# Fitting an antibody to the charged helices of SH3 domain-binding glutamic acid-rich-like protein

A surface that mixes opposite charges with hydrocarbon poses an awkward problem: a binder must cover the greasy parts without burying a charge unpartnered. On SH3 domain-binding glutamic acid-rich-like protein, this site set a lysine among acidic and aliphatic side chains, beside a cluster of glutamates.

Target sequence: MSTIRVYYTSVTGSREVKQRQSEVIKILDVNRMKYELIDVSVSENLLQEMREKAGNPTAIPPQIFNGEDYCGDSKMLYEATENEEVWKFLKMASIEKPAREEIAA

Starting antibody Fv: VH: EVQLVESGGGLVQPGRSLRLSCTASGFTDDIQVIDWVRQAPGKGLEWVAEINSKSPIEHTEYAESVKGRFTISRDDSKSIVYLQMNSLRTEDTALYYCTRGVYLVSPSSWNRYMDVWGKGTTVTVSS VL: DIQMTQSPSSVSASVGDRVTITCRASQSVKKRLNWYQQKPGKAPKLLIYKASTLQSGVPSRFSGSGSGTDFTLTISSLQPEDFASYFCQQARFNTSTFGGGTKVEME

The predicted pose of the binder on its target:
């Protein structure tokens, strides 16, 4: 199975970037998705890698991938969430997973 | 049994600060979502703040009425969520509940509600 | 912030009556609206989520309807245990908003 990867930055002065990154992680967590975080601040190579794989030389974090496939940015994930199409956005397999267990009292 | 217990309420003067704690116990999974909801005496419910996800990338949201004055945070090693309340005003007087937020999500469905509530802790802001 | 306007603020009713409570949002919340019941001295309890779906254990006399901005909670035949306050809550946005509440009291 391919792995969801989120390129993010731990070093930013932008409140907007921080909020966008936390929103991506929130959406993935509530959907019970497994993912890897790739911190582009630790290497110039990682930022370049993110931009090359996204096909956008000016892309900024966060950027979301499923394996080698580019899924989109935070705005696109938010729109997918609003349209209840998160699995389609993440390019997940068509086999539907069980609904999560109701939280016990 | 799952429980949320609030603490740290009290009587304070306007302009002062207070920190509320929400302690979780009895949960089989790590709690990802905690909300604070307050209820002024004889009044309705007012959502205050939410924290979702864990360190290092926590997501927080605030009601406009408290933004800039209140800060929600968590210490996952102790299963505690805090609400730091600064620059308190008389209109902040209320019973403060902590609640577990639930996101019920599937490929074709989306919902969010609050299913576990504590008994609340009272904050009174008065001269 | 999105505003939720709930009406009426209170209603006096008798056992057996049909009670209707409305909730209006300042912006569309689609069907992401919940209803809670709160009895005196107790924390709120979820009744209905996604506008019309009953939570497990909630009697069928409770029903919800609506989408977008206008929503209704109906109790088809009021029972003694239904005297309580009722709150709507929008669940569409990153923030959450409750309505002002409706108190259902014995006539």
């Amino acid at each position: 199975m391919s792995t969801i990867r989120v390129y993010y930055t731990s070093v930013t002065g932008s409140r907007e970037v921080k909020q966008r990154q936390s929103e991506v992680i929130k959406i993935l967590d509530v959907n019970r998705m497994k993912y890897e975080l790739i911190d582009v601040s630790v290497s110039e190579n990682l930022l370049q890698e993110m931009r090359e794989k996204a096909g956008n030389p000016t892309a900024i974090p966060p950027q979301i991938f499923n394996g080698e496939d580019y899924c989109g940015d935070s705005k696109m994930l938010y729109e997918a969430t609003e349209n209840e199409e998160v699995w389609k956005f993440l390019k997940m397999a068509s086999i539907e997973k069980p609904a999560r267990e109701e939280i016990a009292a | 049994e799952v429980q949320l217990v609030e603490s740290g309420g009290g009587l304070v003067q306007p302009g002062r600060s207070l920190r509320l704690s929400c302690t979780a116990s009895g949960f089989t999974d790590d709690i990802q979502v905690i909300d604070w909801v307050r209820q002024a005496p004889g009044k309705g419910l007012e959502w205050v703040a939410e924290i979702n996800s864990k360190s290092p990338i926590e997501h927080t949201e605030y009601a406009e009425s408290v933004k800039g004055r209140f800060t929600i945070s968590r210490d996952d090693s102790k299963s505690i969520v805090y609400l730091q309340m600064n620059s308190l005003r008389t209109e902040d007087t209320a019973l403060y509940y902590c609640t577990r937020g639930v996101y019920l999500v599937s490929p074709s469905s989306w919902n969010r509600y609050m299913d576990v509530w504590g008994k609340g802790t009272t904050v009174t802001v008065s001269s | 912030d999105i505003q939720m306007t709930q009406s009426p603020s209170s209603v006096s009713a008798s056992v057996g009556d049909r009670v209707t409570i409305t909730c209006r949002a300042s912006q569309s919340v689609k069907k992401r609206l919940n209803w809670y019941q709160q009895k005196p001295g107790k924390a709120p309890k979820l009744l209905i989520y996604k506008a019309s779906t009953l939570q497990s254990g909630v009697p069928s006399r409770f029903s919800g309807s609506g989408s977008g901005t206008d929503f209704t909670l109906t109790i088809s035949s009021l029972q003694p245990e239904d005297f309580a306050s009722y709150f709507c809550q929008q669940a569409r946005f990153n923030t959450s908003t409750f309505g002002g509440g409706t108190k259902v009291e014995m006539e």

Antibody residues carry HC or LC for heavy or light chain, unlabelled residues belong to the target, and numbering is sequential along each chain. The structures, and whether binding rose or fell, were computed and never checked by experiment.

## The loops around Lys26 and the glutamate cluster

The first step, HC glutamate 58 to arginine with HC tyrosine 103 to glutamine, was predicted to weaken binding greatly. HC Tyr103 had hydrogen-bonded to Lys26 and lain against Lys26 and Val30, whereas HC Glu58 only grazed Ser22. Losing the ring was a plausible cause, but the variant could not be placed reliably.

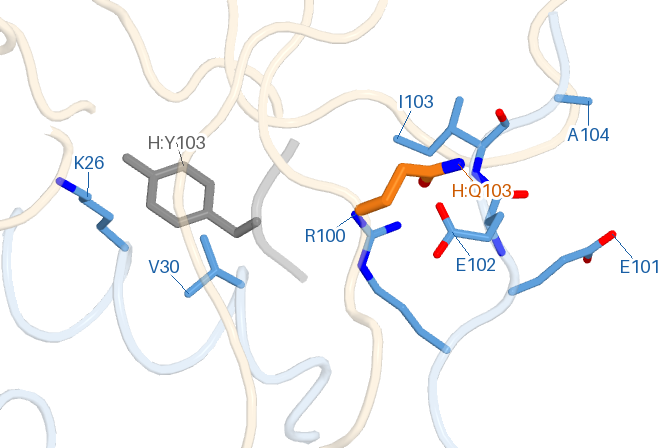
HC tyrosine 103 to glutamine, overlaid on the earlier pose near Lys26 and Val30, with the old side chain gray, the new orange and target residues blue. Throughout, dashed lines are the polar contacts of just the one model drawn; the text follows the consensus of the predictions, so the two can differ.

Changing HC isoleucine 57 to valine, HC serine 109 to aspartate and LC phenylalanine 93 to tyrosine came out far behind in the prediction, without a trustworthy pose. HC Ile57 had rested on Tyr8, Ser22 and Ile25, while the other two skimmed Glu84 and Tyr78, respectively. Thinner packing and an acid near Glu84 may both have hurt.

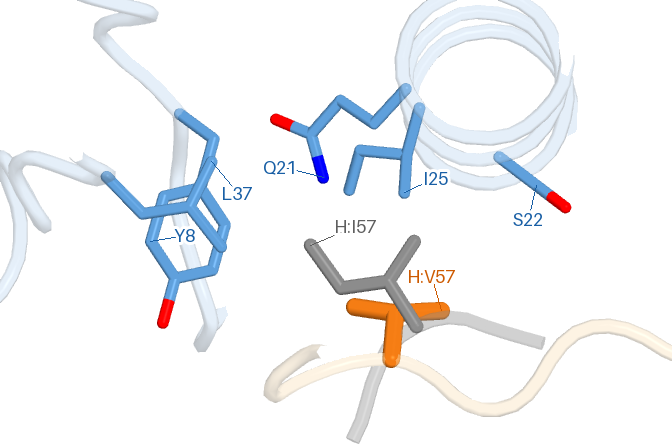
HC isoleucine 57 to valine, beside Tyr8, Ser22 and Ile25.

Together, HC tyrosine 103 to phenylalanine, HC proline 107 to alanine and LC arginine 32 to methionine were expected to reduce affinity sharply. No dependable complex emerged, perhaps because each removed something: the hydroxyl bonded to Lys26, the proline ring against Trp87, and the charge bridging Glu82 and Glu84.

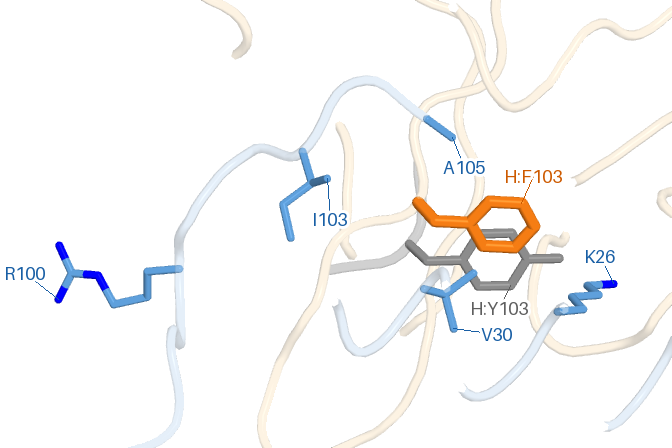
HC tyrosine 103 to phenylalanine, beside Lys26 and Val30.

A variant combining HC proline 107 to glutamate, HC serine 109 to arginine and HC aspartate 115 to phenylalanine was predicted to bind more weakly. HC Arg109 gained a salt bridge to Glu84 and HC Phe115 reached Ala105, but HC Glu107 left Trp87 and the antibody shifted. The new contacts apparently did not compensate.

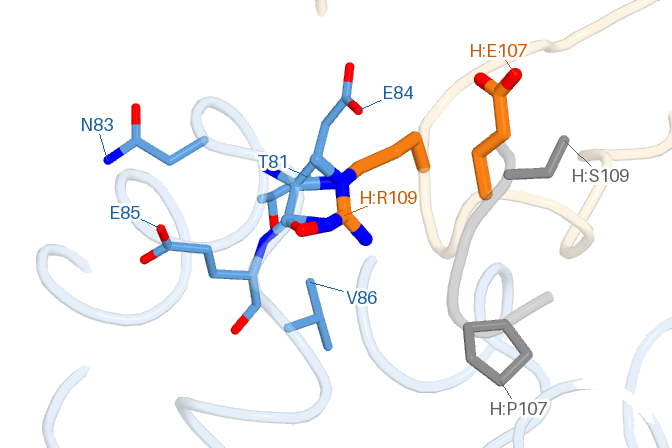
HC proline 107 to glutamate and HC serine 109 to arginine near Glu84, with the old binder overlaid on the new pose.

The next step, HC asparagine 52 to glutamate, HC tyrosine 113 to asparagine and LC lysine 30 to arginine, was predicted to be very harmful. HC Asn52 had leaned on Lys26, LC Lys30 had paired with Glu82, and HC Tyr113 had no stable target contact. Those contacts did not explain the result, and the new pose was uncertain.

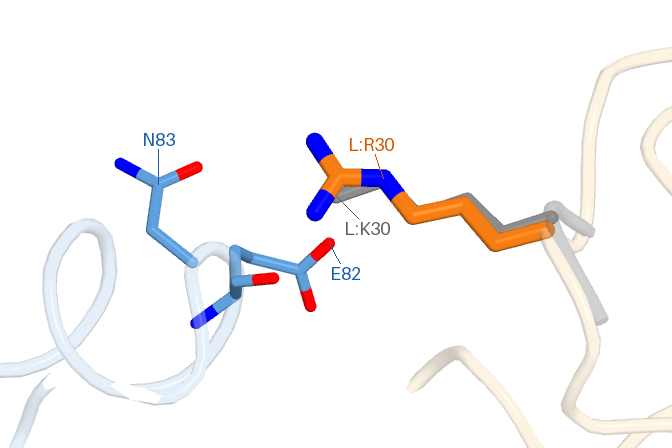
LC lysine 30 to arginine, overlaid on the earlier pose near Glu82 and Asn83.

Mutating HC glutamate 50 to lysine, HC aspartate 115 to asparagine and LC arginine 32 to lysine was predicted to be strongly deleterious, again with no reliable placement. HC Glu50 had formed a salt bridge with Lys26, so reversing its charge probably introduced repulsion, although losing LC Arg32 could also have mattered.

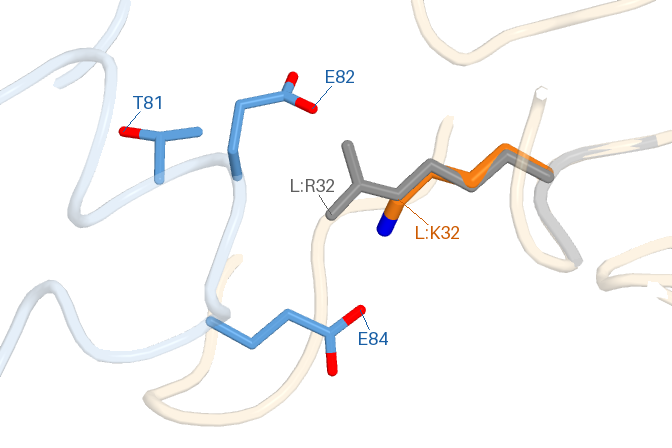
LC arginine 32 to lysine, overlaid on the earlier pose near Glu82 and Glu84.

HC arginine 100 to tryptophan with HC proline 107 to histidine was predicted to be neutral. Neither residue at HC position 100 engaged the target steadily. In a shifted pose, HC His107 kept the Trp87 contact and bonded to the Glu96 backbone, but HC Asn52 left Lys26. Gains and losses may have cancelled, and the starting antibody remained the best design so far.

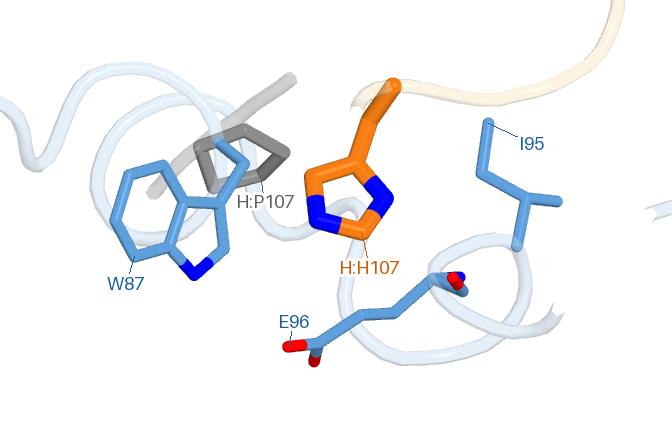
HC proline 107 to histidine near Trp87 and Glu96, with the old binder overlaid on the new pose.

## The surface from Asp29 and Val30 across to Glu82

With HC asparagine 52 to leucine, HC valine 105 to threonine and LC arginine 92 to glutamate, the antibody was predicted to bind much more tightly. HC Thr105 settled against Val30 and Asn31, which valine had only brushed, and hydrogen-bonded to the Val30 backbone. Threonine offers a hydroxyl in nearly valine's shape. HC Leu52 still lay on Lys26, plausibly suiting its hydrocarbon stem, while LC Glu92 gave up a salt bridge to Glu82. Elsewhere, HC Lys54 paired with Asp29. No mutation could be credited alone, and all three were carried forward.

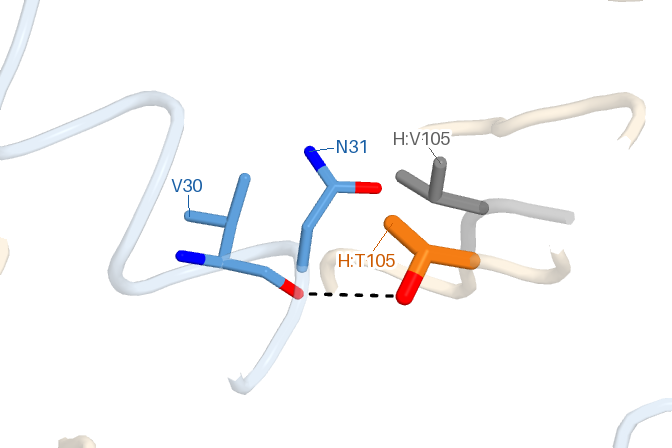
HC valine 105 to threonine, beside Val30 and Asn31.

On that background, HC proline 107 to leucine, HC tyrosine 113 to glutamine and LC phenylalanine 93 to histidine fell far behind in the prediction. LC Phe93 had by now nestled among Lys26, Ile27, Val30, Tyr78 and Thr81. A more polar ring may have suited that patch poorly, but there was no credible pose to inspect.

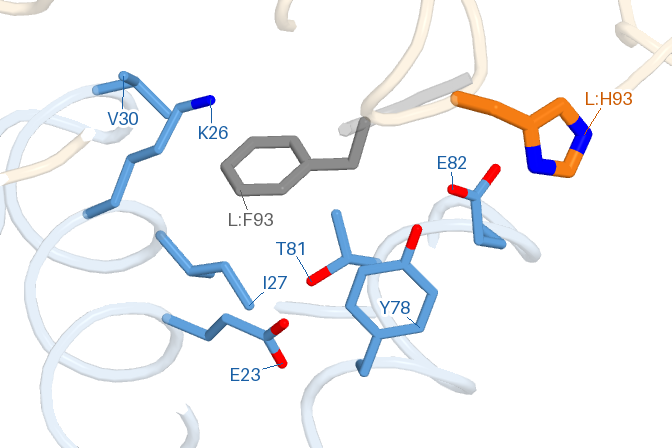
LC phenylalanine 93 to histidine, overlaid on the earlier pose near Ile27, Tyr78 and Thr81.

HC aspartate 30 to methionine plus HC histidine 59 to aspartate was expected to cost a great deal of affinity. HC Asp30 had paired with Arg32, and HC His59 had bonded to Ser22 while covering Lys26. The pose was unresolved, but losing a salt bridge and adding an acid near Glu23 were both plausible liabilities.

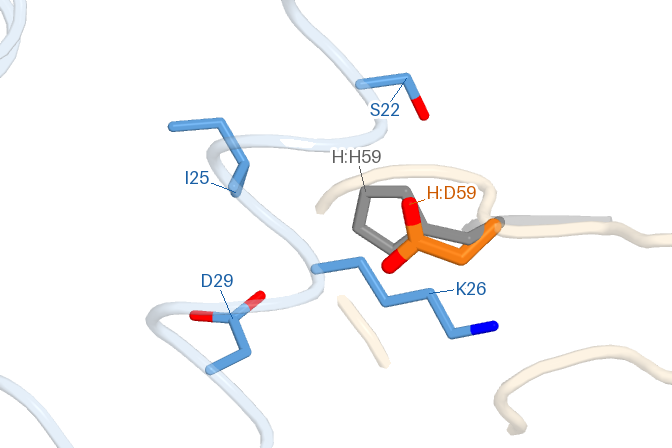
HC histidine 59 to aspartate, overlaid on the earlier pose near Ser22 and Lys26.

For HC proline 107 to alanine with LC arginine 32 to lysine, the prediction was much weaker binding. The antibody moved, and HC Ala107 lost Trp87. LC Lys32 kept a salt bridge to Glu82 but neither the bond to its backbone nor the bridge to Glu84. Arginine's broad guanidinium probably served several partners in a way lysine could not.

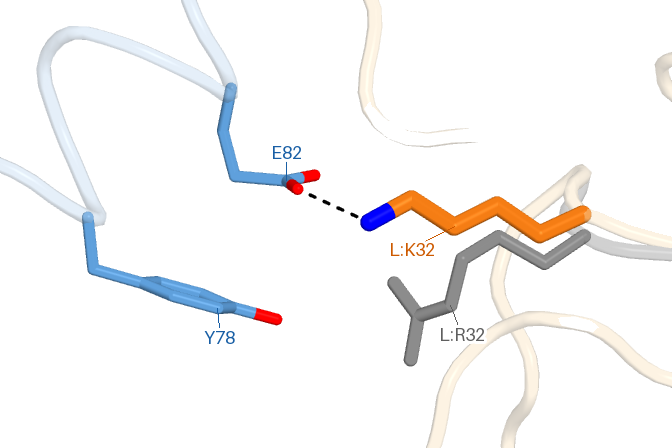
LC arginine 32 to lysine near Tyr78 and Glu82, with the old binder overlaid on the new pose.

HC lysine 54 to serine and LC phenylalanine 93 to isoleucine were together expected to enhance affinity. HC Ser54 replaced the salt bridge to Asp29 with a hydrogen bond. LC Ile93 kept its backbone bonds to Lys26 and Glu82 and most of the packing, exchanging Val30 for Glu82, so an aromatic ring seemed unnecessary there. Both mutations joined the best design so far, their separate contributions unknown.

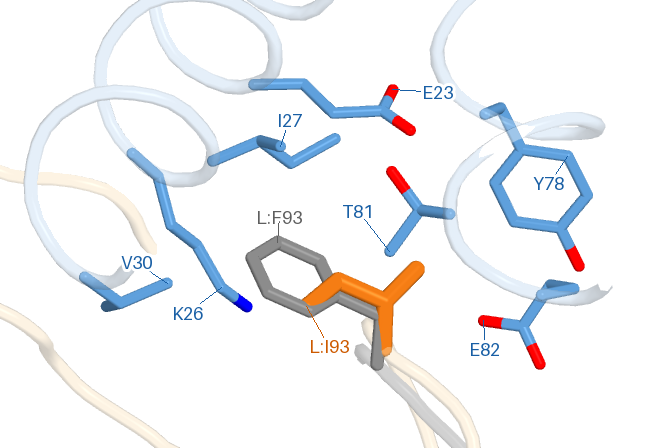
LC phenylalanine 93 to isoleucine, among Lys26, Ile27, Tyr78, Thr81 and Glu82.

## The rim near Ala105 and the flanks of Lys26

The step combining HC isoleucine 31 to valine, HC serine 108 to lysine and LC glutamate 92 to threonine was predicted to be harmless but no improvement, and was not kept. HC Val31 held Ala105 but lost Asp29, and HC Lys108 stayed peripheral. LC Thr92 touched Glu82 without the former like-charge pairing, perhaps offsetting the lost packing.

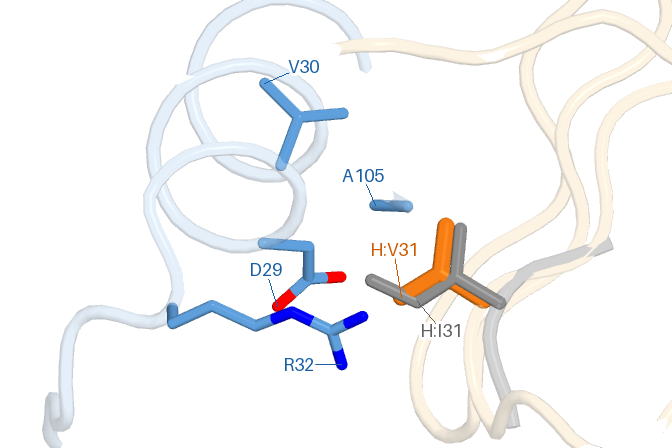
HC isoleucine 31 to valine, beside Asp29 and Ala105.

Changing HC isoleucine 31 to histidine, HC leucine 52 to glutamine and HC serine 109 to arginine came out behind in the prediction. HC Gln52 still met Lys26 and HC Arg109 reached Glu84, but HC His31 scarcely touched Asp29 and Ala105. Neighbouring HC Asp29 and HC Asp30 lost their salt bridges to Arg32, suggesting that this loop had loosened.

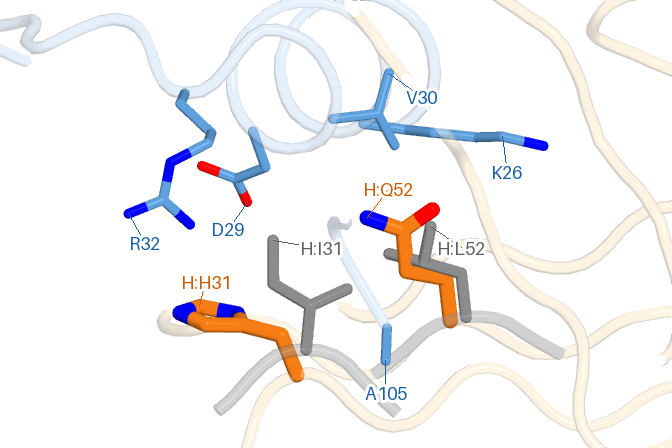
HC isoleucine 31 to histidine and HC leucine 52 to glutamine, near Lys26, Asp29 and Arg32.

HC isoleucine 31 to tyrosine, HC tyrosine 103 to phenylalanine and LC arginine 32 to asparagine were predicted to be severely deleterious as a set. In an altered pose, HC Tyr31 bonded to the Asp29 backbone. However, HC Phe103 kept its packing without the hydrogen bonds to Lys26 and Ala105, and LC Asn32 let go of the glutamates. Those polar losses probably outweighed the gain.

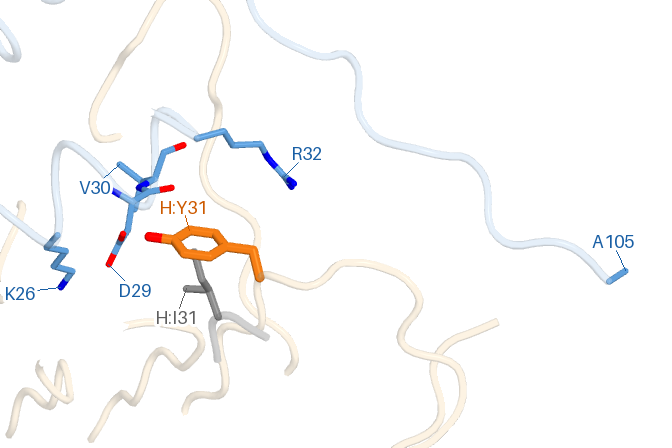
HC isoleucine 31 to tyrosine, beside Asp29, Val30 and Arg32.

With HC glutamate 58 to leucine and HC tyrosine 103 to leucine, the design was predicted to bind far more weakly. HC Leu58 made no lasting contact, while HC Leu103 retained only Val30 and the antibody shifted. As in every earlier replacement of this tyrosine, the hydroxyl that reached Lys26 was gone, which suggested a shared cause.

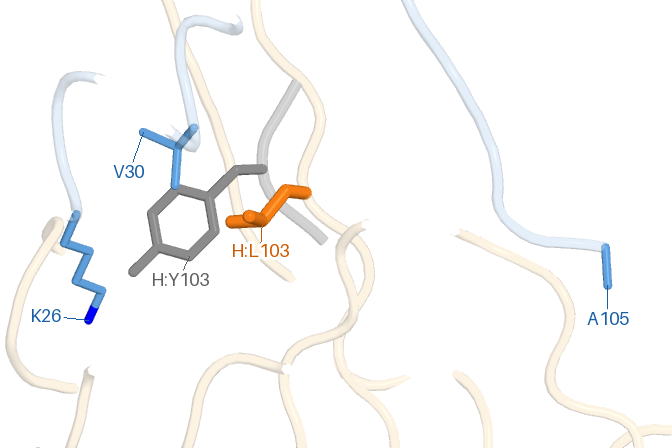
HC tyrosine 103 to leucine, near Lys26, Val30 and Ala105.

HC aspartate 30 to glutamate with HC proline 56 to glutamate came out about level in the prediction and was not retained. HC Glu30 lost the salt bridge to Arg32 despite keeping its charge, while HC Glu56 rested on Tyr35, which proline had merely skimmed. The trade may have been roughly even.

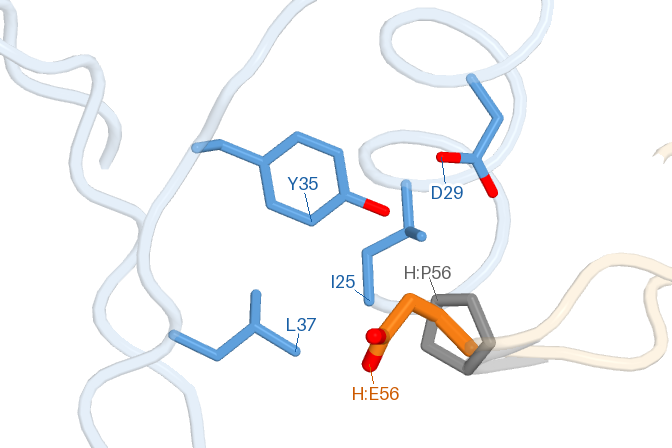
HC proline 56 to glutamate, beside Tyr35 and Leu37.

Mutating HC glycine 101 to threonine, LC glutamate 92 to threonine and LC asparagine 94 to phenylalanine was expected to reduce affinity. Both threonines made only glancing contact. LC Phe94 lay against Glu23, Lys26, Ile27 and Tyr78, but could not replace asparagine's hydrogen bonds to Glu23 and Lys26. Covering those charges while removing their polar partner was a likely cost.

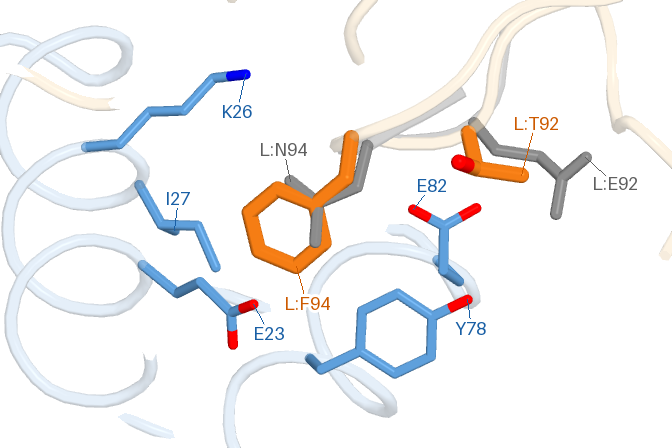
LC asparagine 94 to phenylalanine and LC glutamate 92 to threonine, near Glu23, Lys26, Tyr78 and Glu82.

## The whole interface

The best design overall carried HC Leu52, HC Ser54, HC Thr105, LC Glu92 and LC Ile93. It was predicted to bind much more tightly than the starting antibody, with a confidently modelled interface.

Final sequence: VH: EVQLVESGGGLVQPGRSLRLSCTASGFTDDIQVIDWVRQAPGKGLEWVAEILSSSPIEHTEYAESVKGRFTISRDDSKSIVYLQMNSLRTEDTALYYCTRGVYLTSPSSWNRYMDVWGKGTTVTVSS VL: DIQMTQSPSSVSASVGDRVTITCRASQSVKKRLNWYQQKPGKAPKLLIYKASTLQSGVPSRFSGSGSGTDFTLTISSLQPEDFASYFCQQAEINTSTFGGGTKVEME

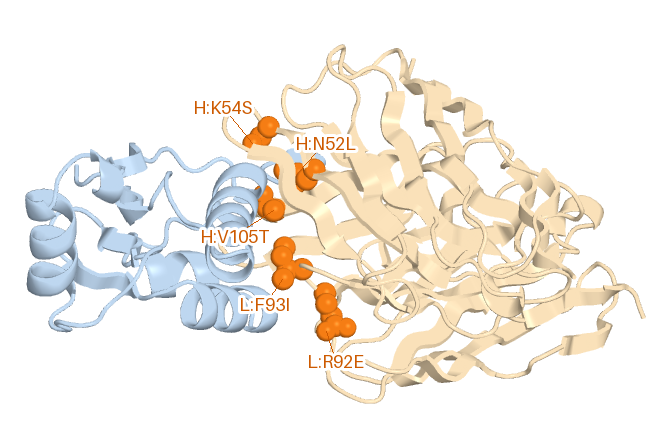
The final complex, with the target pale blue, the antibody pale orange and side chains that differ from the start as orange spheres.

The predictions favored surrounding Lys26 with both kinds of chemistry: HC Glu50, HC Tyr103 and LC Asn94 as polar partners, and HC Leu52, HC Ile57 and LC Ile93 as hydrophobic packing. Along the same helix, they favored HC His59 against Ser22 and small hydroxyl residues, HC Ser54 and HC Thr105, at Asp29 and the Val30 backbone. Farther out, they favored LC Arg32 spanning Glu82 and Glu84, HC Trp110 against Thr81 and Glu84, a ring at HC position 107 against Trp87, and acidic residues facing Arg32.

Because mutations always came in groups, these preferences remained inferences. The predictions argued against replacing HC Tyr103 or LC Arg32, putting positive charge at HC position 50, or trading hydrogen bonds to charged residues for hydrophobic bulk. They did not reward salt bridges indiscriminately, since both steps carried forward gave one up while keeping Lys26 enclosed and partnered.